Researcher: The starting design is a 125-residue nanobody against the tail protein of Syntrophorhabdus sp. PtaB.Bin047, possibly just one domain of it.

Target: MSIEIADIRDALITQLKADTDITDIFSTRIDYGLGRNITQNMLPSCIRIVQLGRGVTATDAEIEAEFGSGYTWVWAHYRLHVIAIFEQSNEKTAEDAESDYDRKLRKAITKDRELGGLVTDIDIGRTVFRTHPEKDSTHYVILEITALTHERSDVR

Starting nanobody: QVQLVESGGGSVQAGGSLRLSCVASGDTSGISVMGWFRQAPGKEREGVAALLTKLNLPYYADSVKGRFTVSLDNAKNTVYLQMNSLKPEDTALYYCAAALSPDVDEFFGGEIDYWGQGTQVTVSA

In silico complex, binder last:
Amino acid sequence: MSIEIADIRDALITQLKADTDITDIFSTRIDYGLGRNITQNMLPSCIRIVQLGRGVTATDAEIEAEFGSGYTWVWAHYRLHVIAIFEQSNEKTAEDAESDYDRKLRKAITKDRELGGLVTDIDIGRTVFRTHPEKDSTHYVILEITALTHERSDVR
Amino acid sequence: QVQLVESGGGSVQAGGSLRLSCVASGDTSGISVMGWFRQAPGKEREGVAALLTKLNLPYYADSVKGRFTVSLDNAKNTVYLQMNSLKPEDTALYYCAAALSPDVDEFFGGEIDYWGQGTQVTVSA
Repeated sequence: MSIEIADIRDALITQLKADTDITDIFSTRIDYGLGRNITQNMLPSCIRIVQLGRGVTATDAEIEAEFGSGYTWVWAHYRLHVIAIFEQSNEKTAEDAESDYDRKLRKAITKDRELGGLVTDIDIGRTVFRTHPEKDSTHYVILEITALTHERSDVR
Repeated sequence: QVQLVESGGGSVQAGGSLRLSCVASGDTSGISVMGWFRQAPGKEREGVAALLTKLNLPYYADSVKGRFTVSLDNAKNTVYLQMNSLKPEDTALYYCAAALSPDVDEFFGGEIDYWGQGTQVTVSA
């Protein structure tokens, strides 16, 4: 089955929009990309999903396309970030929100680890917390997402 | 897998400026942070600047804040370090660095996936 990283991105958006804990905070402000200054479009908070790329694991070296169909099966991983962005000037309140958003995002993403059968599994790595370097009240909660797939590779 | 090639180093008088360039090639997908380290003779390598590339957010060591600017040209896969108001203590071998993790604190701590070979900057009094 042929998979695009954009399909995984869109499935994540759909899954997040279906979670009431998430939409109670972020409403419909869950979207892809960072094509413009996101601080101008962050009212009062938003989630952005950013694509990083696709990689193939070492197990691909053991799969040969020696059969007449001309394809092999590969294990692939897709890296994305789910980034919650919010405004908060009170440092304690911001730290509490960071922890709360991390927990809610992890729960929402892992509710269906197969993204409706699109992928084999999703792994959520470490969460990274950052503030904007020039505006201390702007906060980022960055979840590293790795989606694992077992997919056909058309090789001739 | 990823190659980082620096250029733009040289000699300059104190108060002067230089701009370093680092061209990334190969499979650059998955890189989350790009930036610069430096190593002065007899000293440990230290982080100078980091750019969280997807958010375009720059972070700096305290010693260079206000004087150095890190930036990225995505179309050219090139990260720059503009160094202004240079001081003799900025003299060092400057390395381009890239990391897969978006954790800028780990970047400054030296958790680097790809290194360049370095370019020399010498600031004379």

How does it sit?

Modeller: It lies across the target's strands and neighbouring loops. With each chain numbered sequentially, binder CDR2 covers a largely hydrophobic area including target Leu34, Val50, Ile83, Pro133 and Tyr140. In CDR3, Pro102 rests on target His81, Ile142 and Glu144, while Asp103, Asp105 and Glu106 form salt bridges with target Arg126 or Arg130. The backbones of binder Gly30 and Leu100 hydrogen-bond to target Arg79. All structures and outcomes here are computed, with each effect judged by comparing predicted interfaces rather than by measurement.

Researcher: Take the binder substitution Tyr59Ile. The tyrosine lies against target Arg130 and Pro133 and hydrogen-bonds to the backbone of Thr131.

Modeller: That gives a large predicted loss against the starting baseline, with no reliable placement on the target. Isoleucine has neither the flat ring nor the hydroxyl, and either could matter.

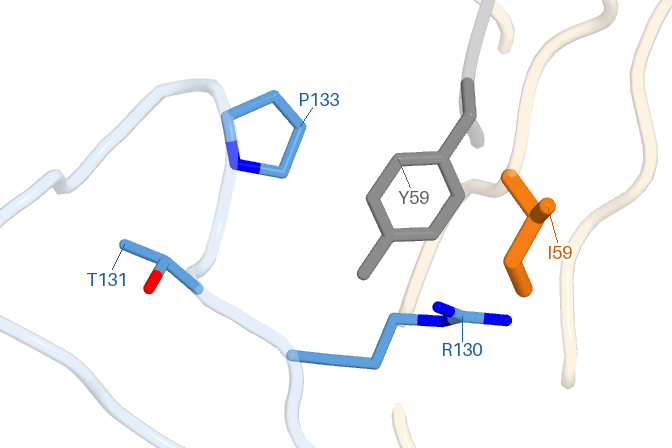
Tyr59Ile beside target Arg130, Thr131 and Pro133, with the old side chain gray, the new one orange and target residues blue. Only one of the repeated predictions is pictured each time, with dashes for its possible hydrogen bonds; only those that persist from model to model count as bonds in the text.

Researcher: What about Tyr59Met/Leu100Ile/Val104Ala? Besides Tyr59, this involves Leu100, whose backbone bonds to target Arg79, and Val104, which touches target Arg130.

Modeller: The predicted loss is large, and the docking is uncertain. Removing the ring and shortening the valine may leave target Arg130 poorly covered, but the substitutions can't be judged separately.

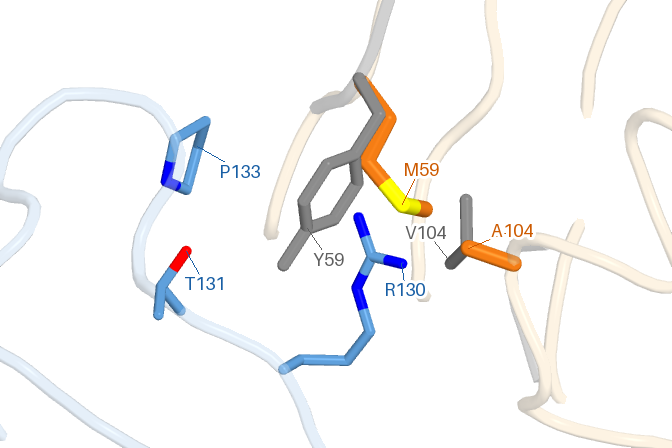
Tyr59Met and Val104Ala, overlaid on the baseline pose, near target Arg130, Thr131 and Pro133.

Researcher: And Lys54Arg/Tyr59Gly? Lys54 rests on target Val50, and Tyr59 on target Arg130 and Pro133.

Modeller: This candidate suffers a large predicted loss and finds no dependable pose. Glycine removes the side chain at 59, while arginine keeps a charge beside a hydrophobic patch. Either could contribute.

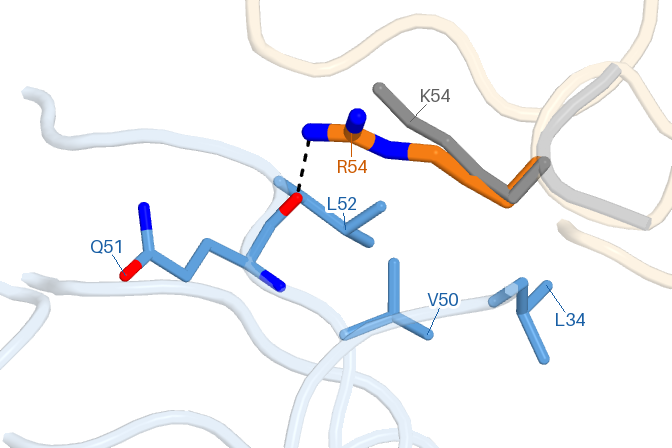
Lys54Arg near target Leu34, Val50 and Leu52.

Researcher: Lys54Tyr/Tyr59Phe changes the same pair, with the same starting contacts.

Modeller: It brings a predicted gain and becomes the baseline. Tyr54 lies against target Leu34, Val50, Leu52, His81 and Ile83, and hydrogen-bonds to His81. Phe59 stays on target Arg130 and Pro133 without the bond to Thr131, so that bond appears dispensable. Binder Leu55 loses contact with target Ile83, and binder Val104 with target Arg130. A ring filling the hydrophobic patch is a plausible explanation, though neither substitution is isolated.

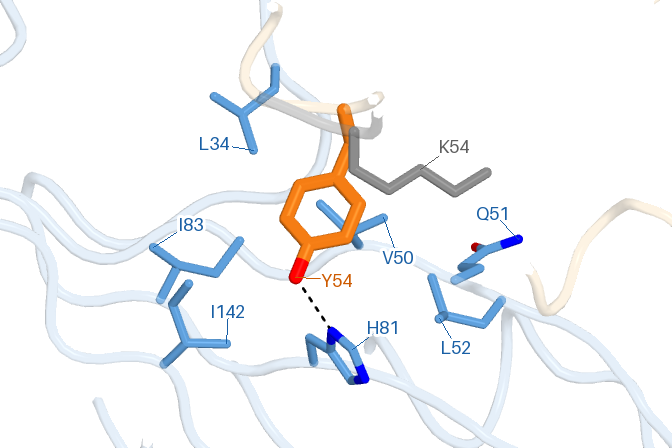
Lys54Tyr among target Leu34, Val50, Leu52, His81 and Ile83.

Researcher: How does Ser101Gly fare? The serine only grazes target Glu144.

Modeller: There is a predicted gain, and Gly101 joins the baseline. It too only grazes target Glu144, so the contacts don't explain the result. Glycine may let CDR3 adopt a more comfortable backbone shape.

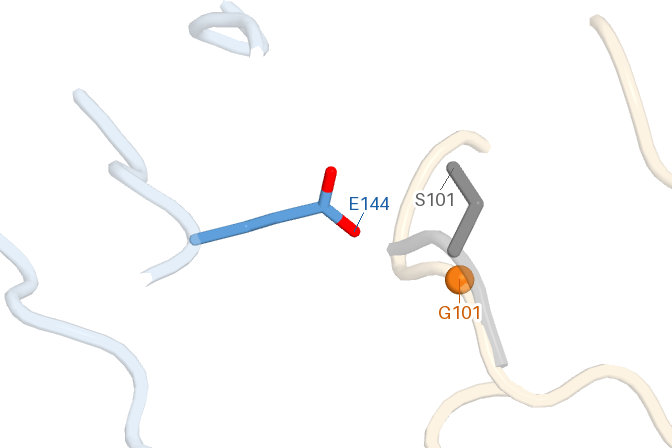
Ser101Gly beside target Glu144.

Researcher: Consider Leu55Ala/Leu57Ile/Leu100His. Leu55 touches target Leu34 and Tyr140, Leu57 touches target His132, Pro133 and Tyr140, and Leu100 has its backbone bond to target Arg79.

Modeller: Together they produce a large predicted loss, leaving the binder's position unresolved. Shrinking one leucine and reshaping its neighbour could spoil the fit around target Tyr140, though His100 may also be responsible.

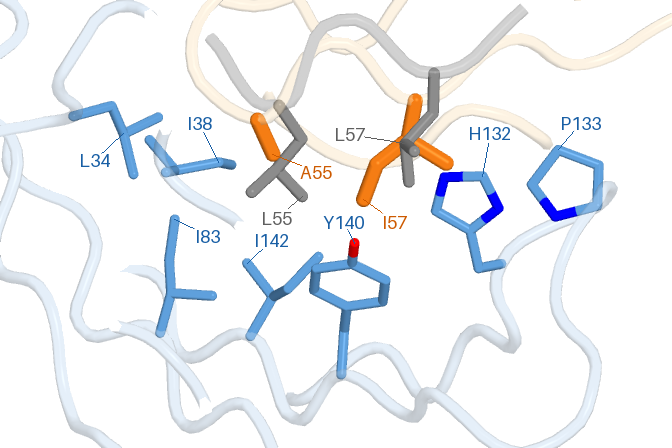
Leu55Ala and Leu57Ile near target Leu34, His132, Pro133 and Tyr140.

Researcher: What of Leu55Lys alone, replacing the leucine against target Leu34 and Tyr140?

Modeller: It is a large predicted loss, with no trustworthy pose. This spot probably needs leucine's nonpolar shape, and a lysine would have to shed water from its charged end to settle there.

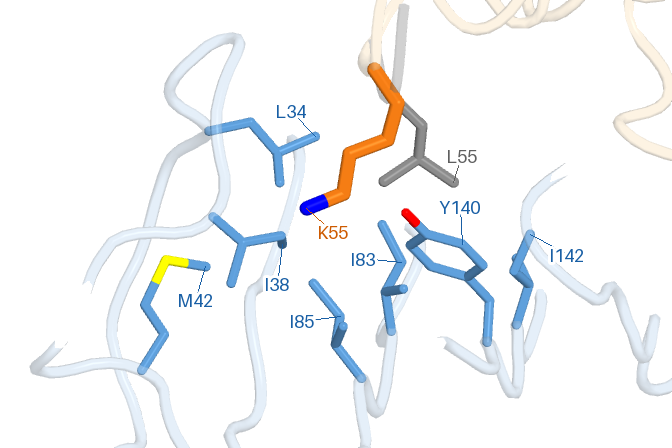
Leu55Lys, overlaid on the baseline pose, near target Leu34, Ile83 and Tyr140.

Researcher: Then Asn56Thr/Gly101Ala. Asn56 lies against target Arg36 and hydrogen-bonds to it, while Gly101 brushes target Glu144.

Modeller: The pair shows a large predicted loss and can't be placed with confidence. Threonine may not reproduce the amide's bond, or alanine may restrict CDR3. This candidate can't distinguish the two.

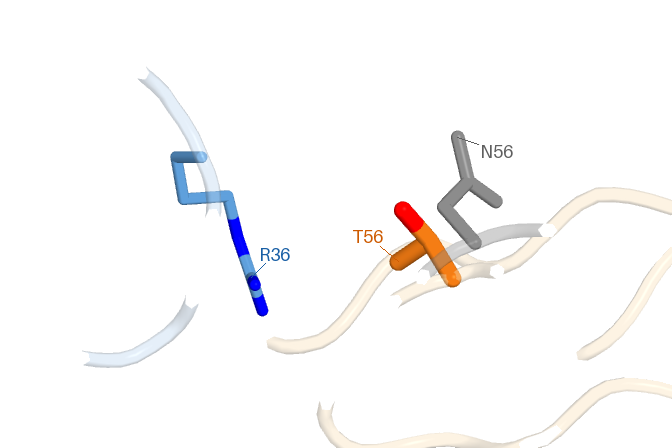
Asn56Thr beside target Arg36.

Researcher: And Tyr54Asn/Gly101Lys? In this baseline, Tyr54 contacts target Leu34, Val50, His81 and Ile83, bonding to His81, and Gly101 is at the edge of target Glu144.

Modeller: A large predicted loss follows, without a reliable complex. Asparagine can hydrogen-bond but is probably too small and polar to cover the patch. Lysine could also disturb the CDR3 backbone.

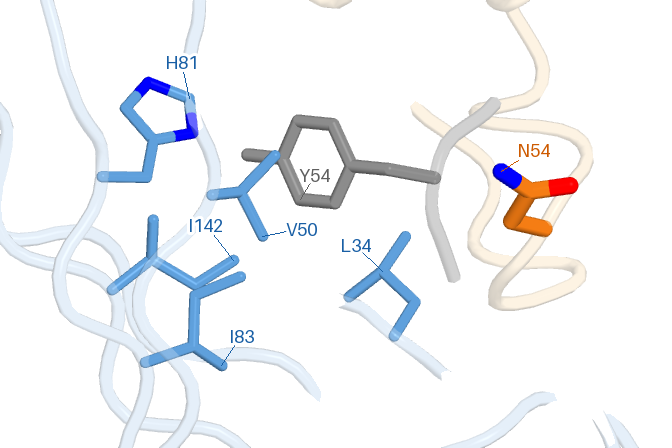
Tyr54Asn near target Leu34, Val50, His81 and Ile83.

Researcher: What does Leu100Pro do, given that the leucine's contact is a backbone bond to target Arg79?

Modeller: It gives a predicted loss. The bond disappears, and Pro100 only skims target His81. Proline's ring may bend the loop away from a shape that leucine supports.

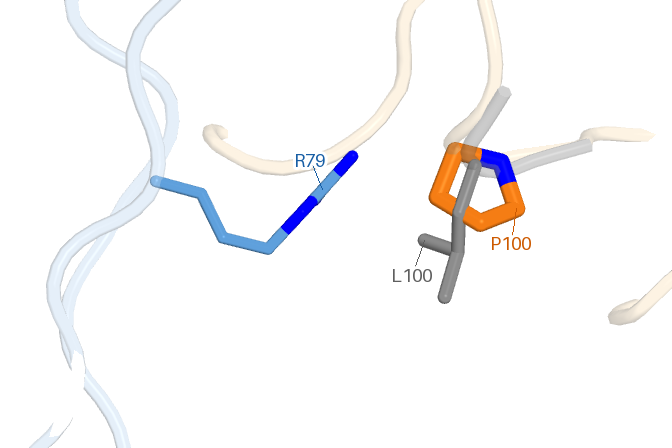
Leu100Pro beside target Arg79.

Researcher: And Leu100Arg, at that same contact with target Arg79?

Modeller: Here the predicted loss is large. Arg100 puts a positive charge near target Arg79, and the backbone bonds to that arginine from binder positions 100 and 30 both vanish. Repulsion may contribute, as may losing the leucine itself.

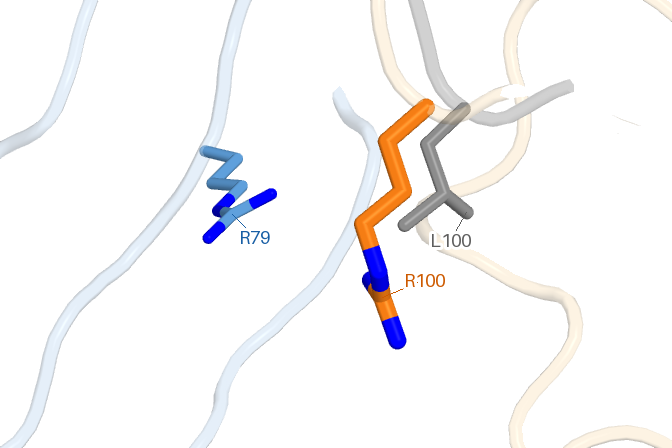
Leu100Arg beside target Arg79.

Researcher: Leu100Glu puts the opposite charge on the residue bonded to target Arg79.

Modeller: That also comes out as a large predicted loss. Glu100 keeps the backbone bond but forms no salt bridge, so the contacts leave the drop unexplained. With both charges and proline disfavoured, leucine's nonpolar bulk may help hold CDR3 in shape.

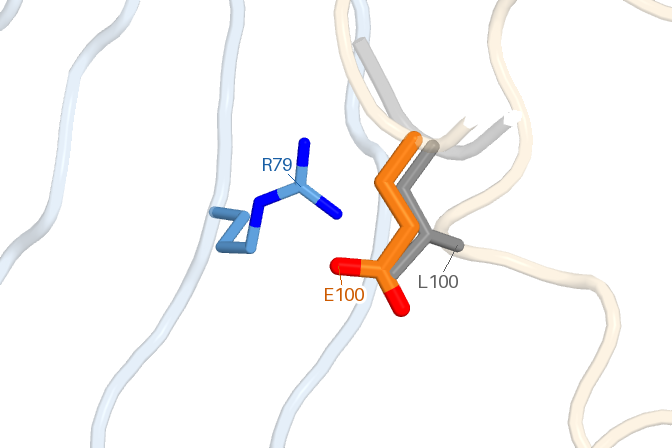
Leu100Glu beside target Arg79.

Researcher: What about Tyr54Arg alone? It replaces the ring that bonds to target His81 and covers Leu34, Val50 and Ile83.

Modeller: The result is a large predicted loss, with no settled pose. This isolates position 54 and suggests that length and hydrogen-bonding ability aren't enough. The patch seems to prefer an uncharged ring.

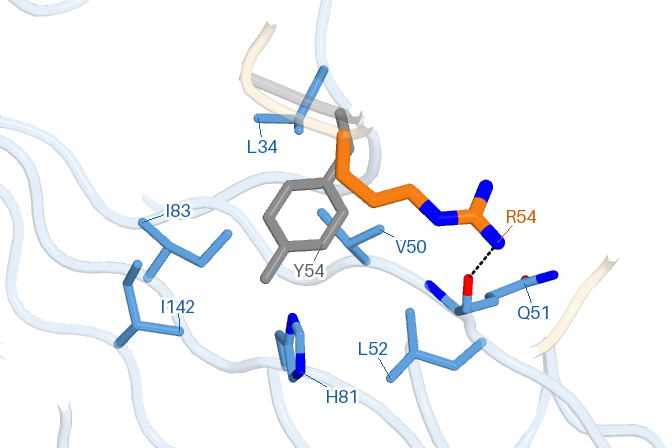
Tyr54Arg near target Leu34, Val50, His81 and Ile83.

Researcher: Take Leu55Tyr/Asp103Ile/Asp105Tyr. Leu55 touches target Leu34 and Tyr140. Both aspartates now form salt bridges with target Arg130, and Asp103 also touches target Val128.

Modeller: The combination incurs a large predicted loss, and its placement is unreliable. It removes the acidic partners of target Arg130 and may crowd the space around position 55, so no single cause stands out.

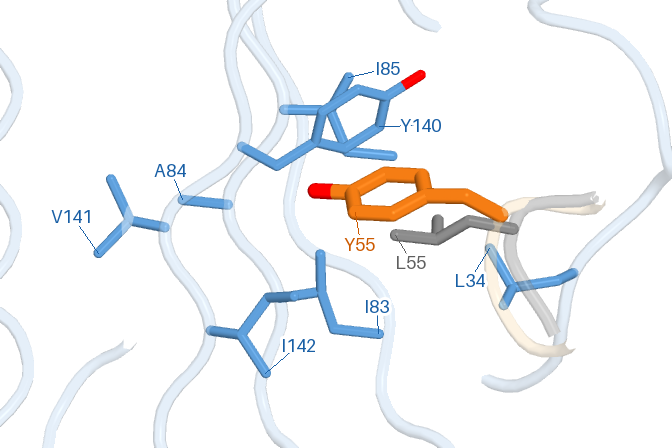
Leu55Tyr, overlaid on the baseline pose, near target Leu34, Ile83, Tyr140 and Ile142.

Researcher: How about Phe59Ile, where the ring rests on target Arg130 and Pro133?

Modeller: It causes a large predicted loss. Ile59 makes no lasting contact with the target, and binder Gly30 and Leu100 lose their backbone bonds to target Arg79. Phenylalanine has no hydroxyl to lose, so the ring is probably what counts. Flat aromatic faces stack well against arginine and proline.

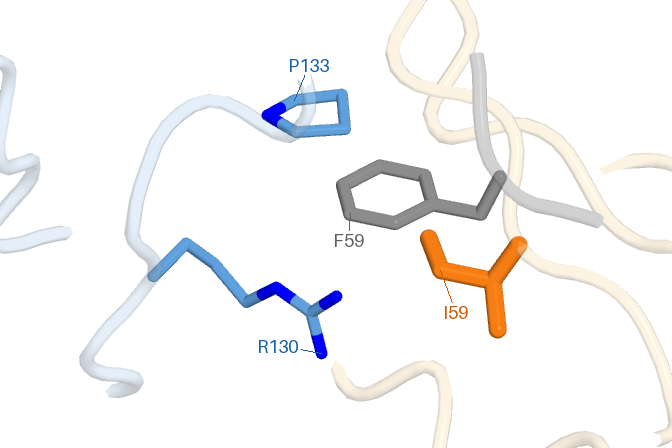
Phe59Ile near target Arg130 and Pro133.

Researcher: Consider Ser29Asp/Gly30Ser/Pro58Tyr. Ser29 hydrogen-bonds to the backbone of target Leu52, Gly30 uses its own backbone to bond to target Arg79 and the Leu52 backbone, and Pro58 brushes target Pro133.

Modeller: This is a predicted gain, and all three substitutions enter the baseline. Ser30 keeps the bond to target Arg79, while Asp29 and Tyr58 only graze target Leu52 and Pro133, respectively. The bonds to Leu52 go, as does binder Asp103's salt bridge with target Arg130. The contacts don't account for the gain. Loop shape might, but no one substitution can take the credit.

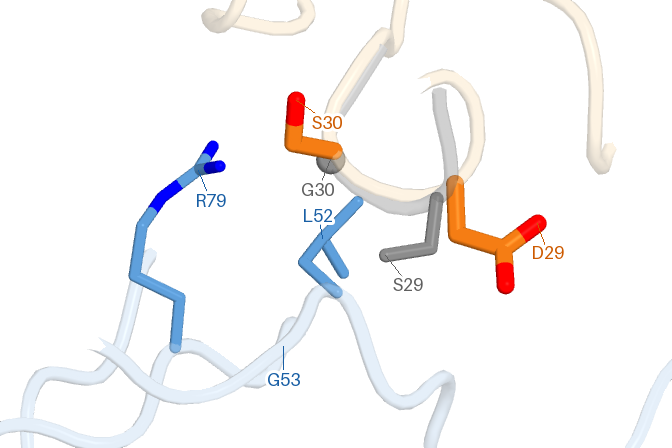
Ser29Asp and Gly30Ser near target Leu52, Gly53 and Arg79.

Researcher: And Asp105Tyr alone? The aspartate forms a salt bridge with target Arg130.

Modeller: The predicted loss is large. Tyr105 lies against target Arg130, binder Asp103 regains its salt bridge there, and binder Ser30 picks up a backbone bond to target Leu52. These apparently don't compensate, which suggests that position 105 needs its negative charge.

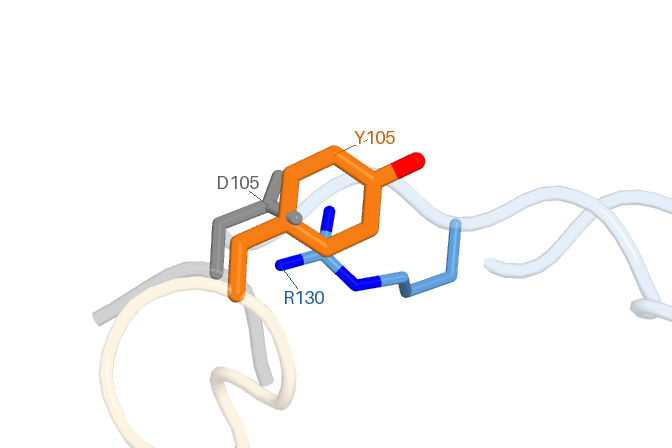
Asp105Tyr beside target Arg130.

Researcher: Which design comes out best overall?

Modeller: The baseline carrying Ser29Asp/Gly30Ser/Lys54Tyr/Pro58Tyr/Tyr59Phe/Ser101Gly. It shows a large predicted gain over the start, and its interface is modelled with confidence.

Final nanobody: QVQLVESGGGSVQAGGSLRLSCVASGDTDSISVMGWFRQAPGKEREGVAALLTYLNLYFYADSVKGRFTVSLDNAKNTVYLQMNSLKPEDTALYYCAAALGPDVDEFFGGEIDYWGQGTQVTVSA

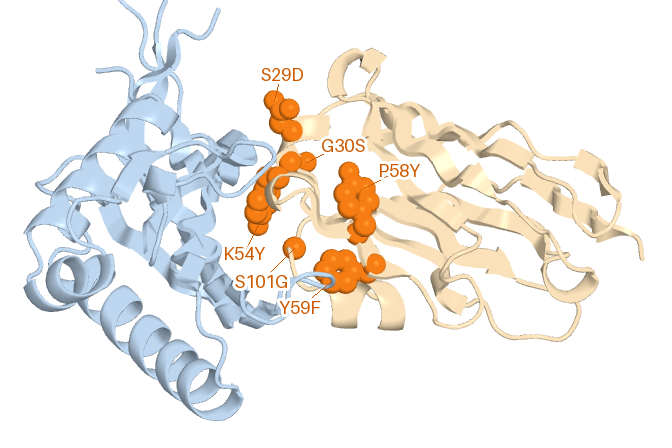
The final complex, with the target pale blue, the binder pale orange and side chains that differ from the start as orange spheres.

Researcher: What does this target want from a binder?

Modeller: The predictions favour a snug, uncharged CDR2 face. That means tyrosine at 54 to cover target Leu34, Val50 and Ile83 and bond to His81, leucine at 55 against target Leu34 and Tyr140, and an aromatic ring at 59 against target Arg130 and Pro133. Binder Leu57 and Pro102 add packing, though neither is varied alone.

In CDR3, they favour aspartate at 105 for target Arg130, with binder Glu106 paired to target Arg126. Glycine is preferred at 101 and leucine at 100, with the backbones at 30 and 100 bonded to target Arg79. Asp29, Ser30 and Tyr58 are supported only as a group.

The changes to avoid, on these predictions, are a positive charge at 54 or 55, a non-aromatic residue at 59, proline or either charge at 100, and trading the acid at 105 for a ring.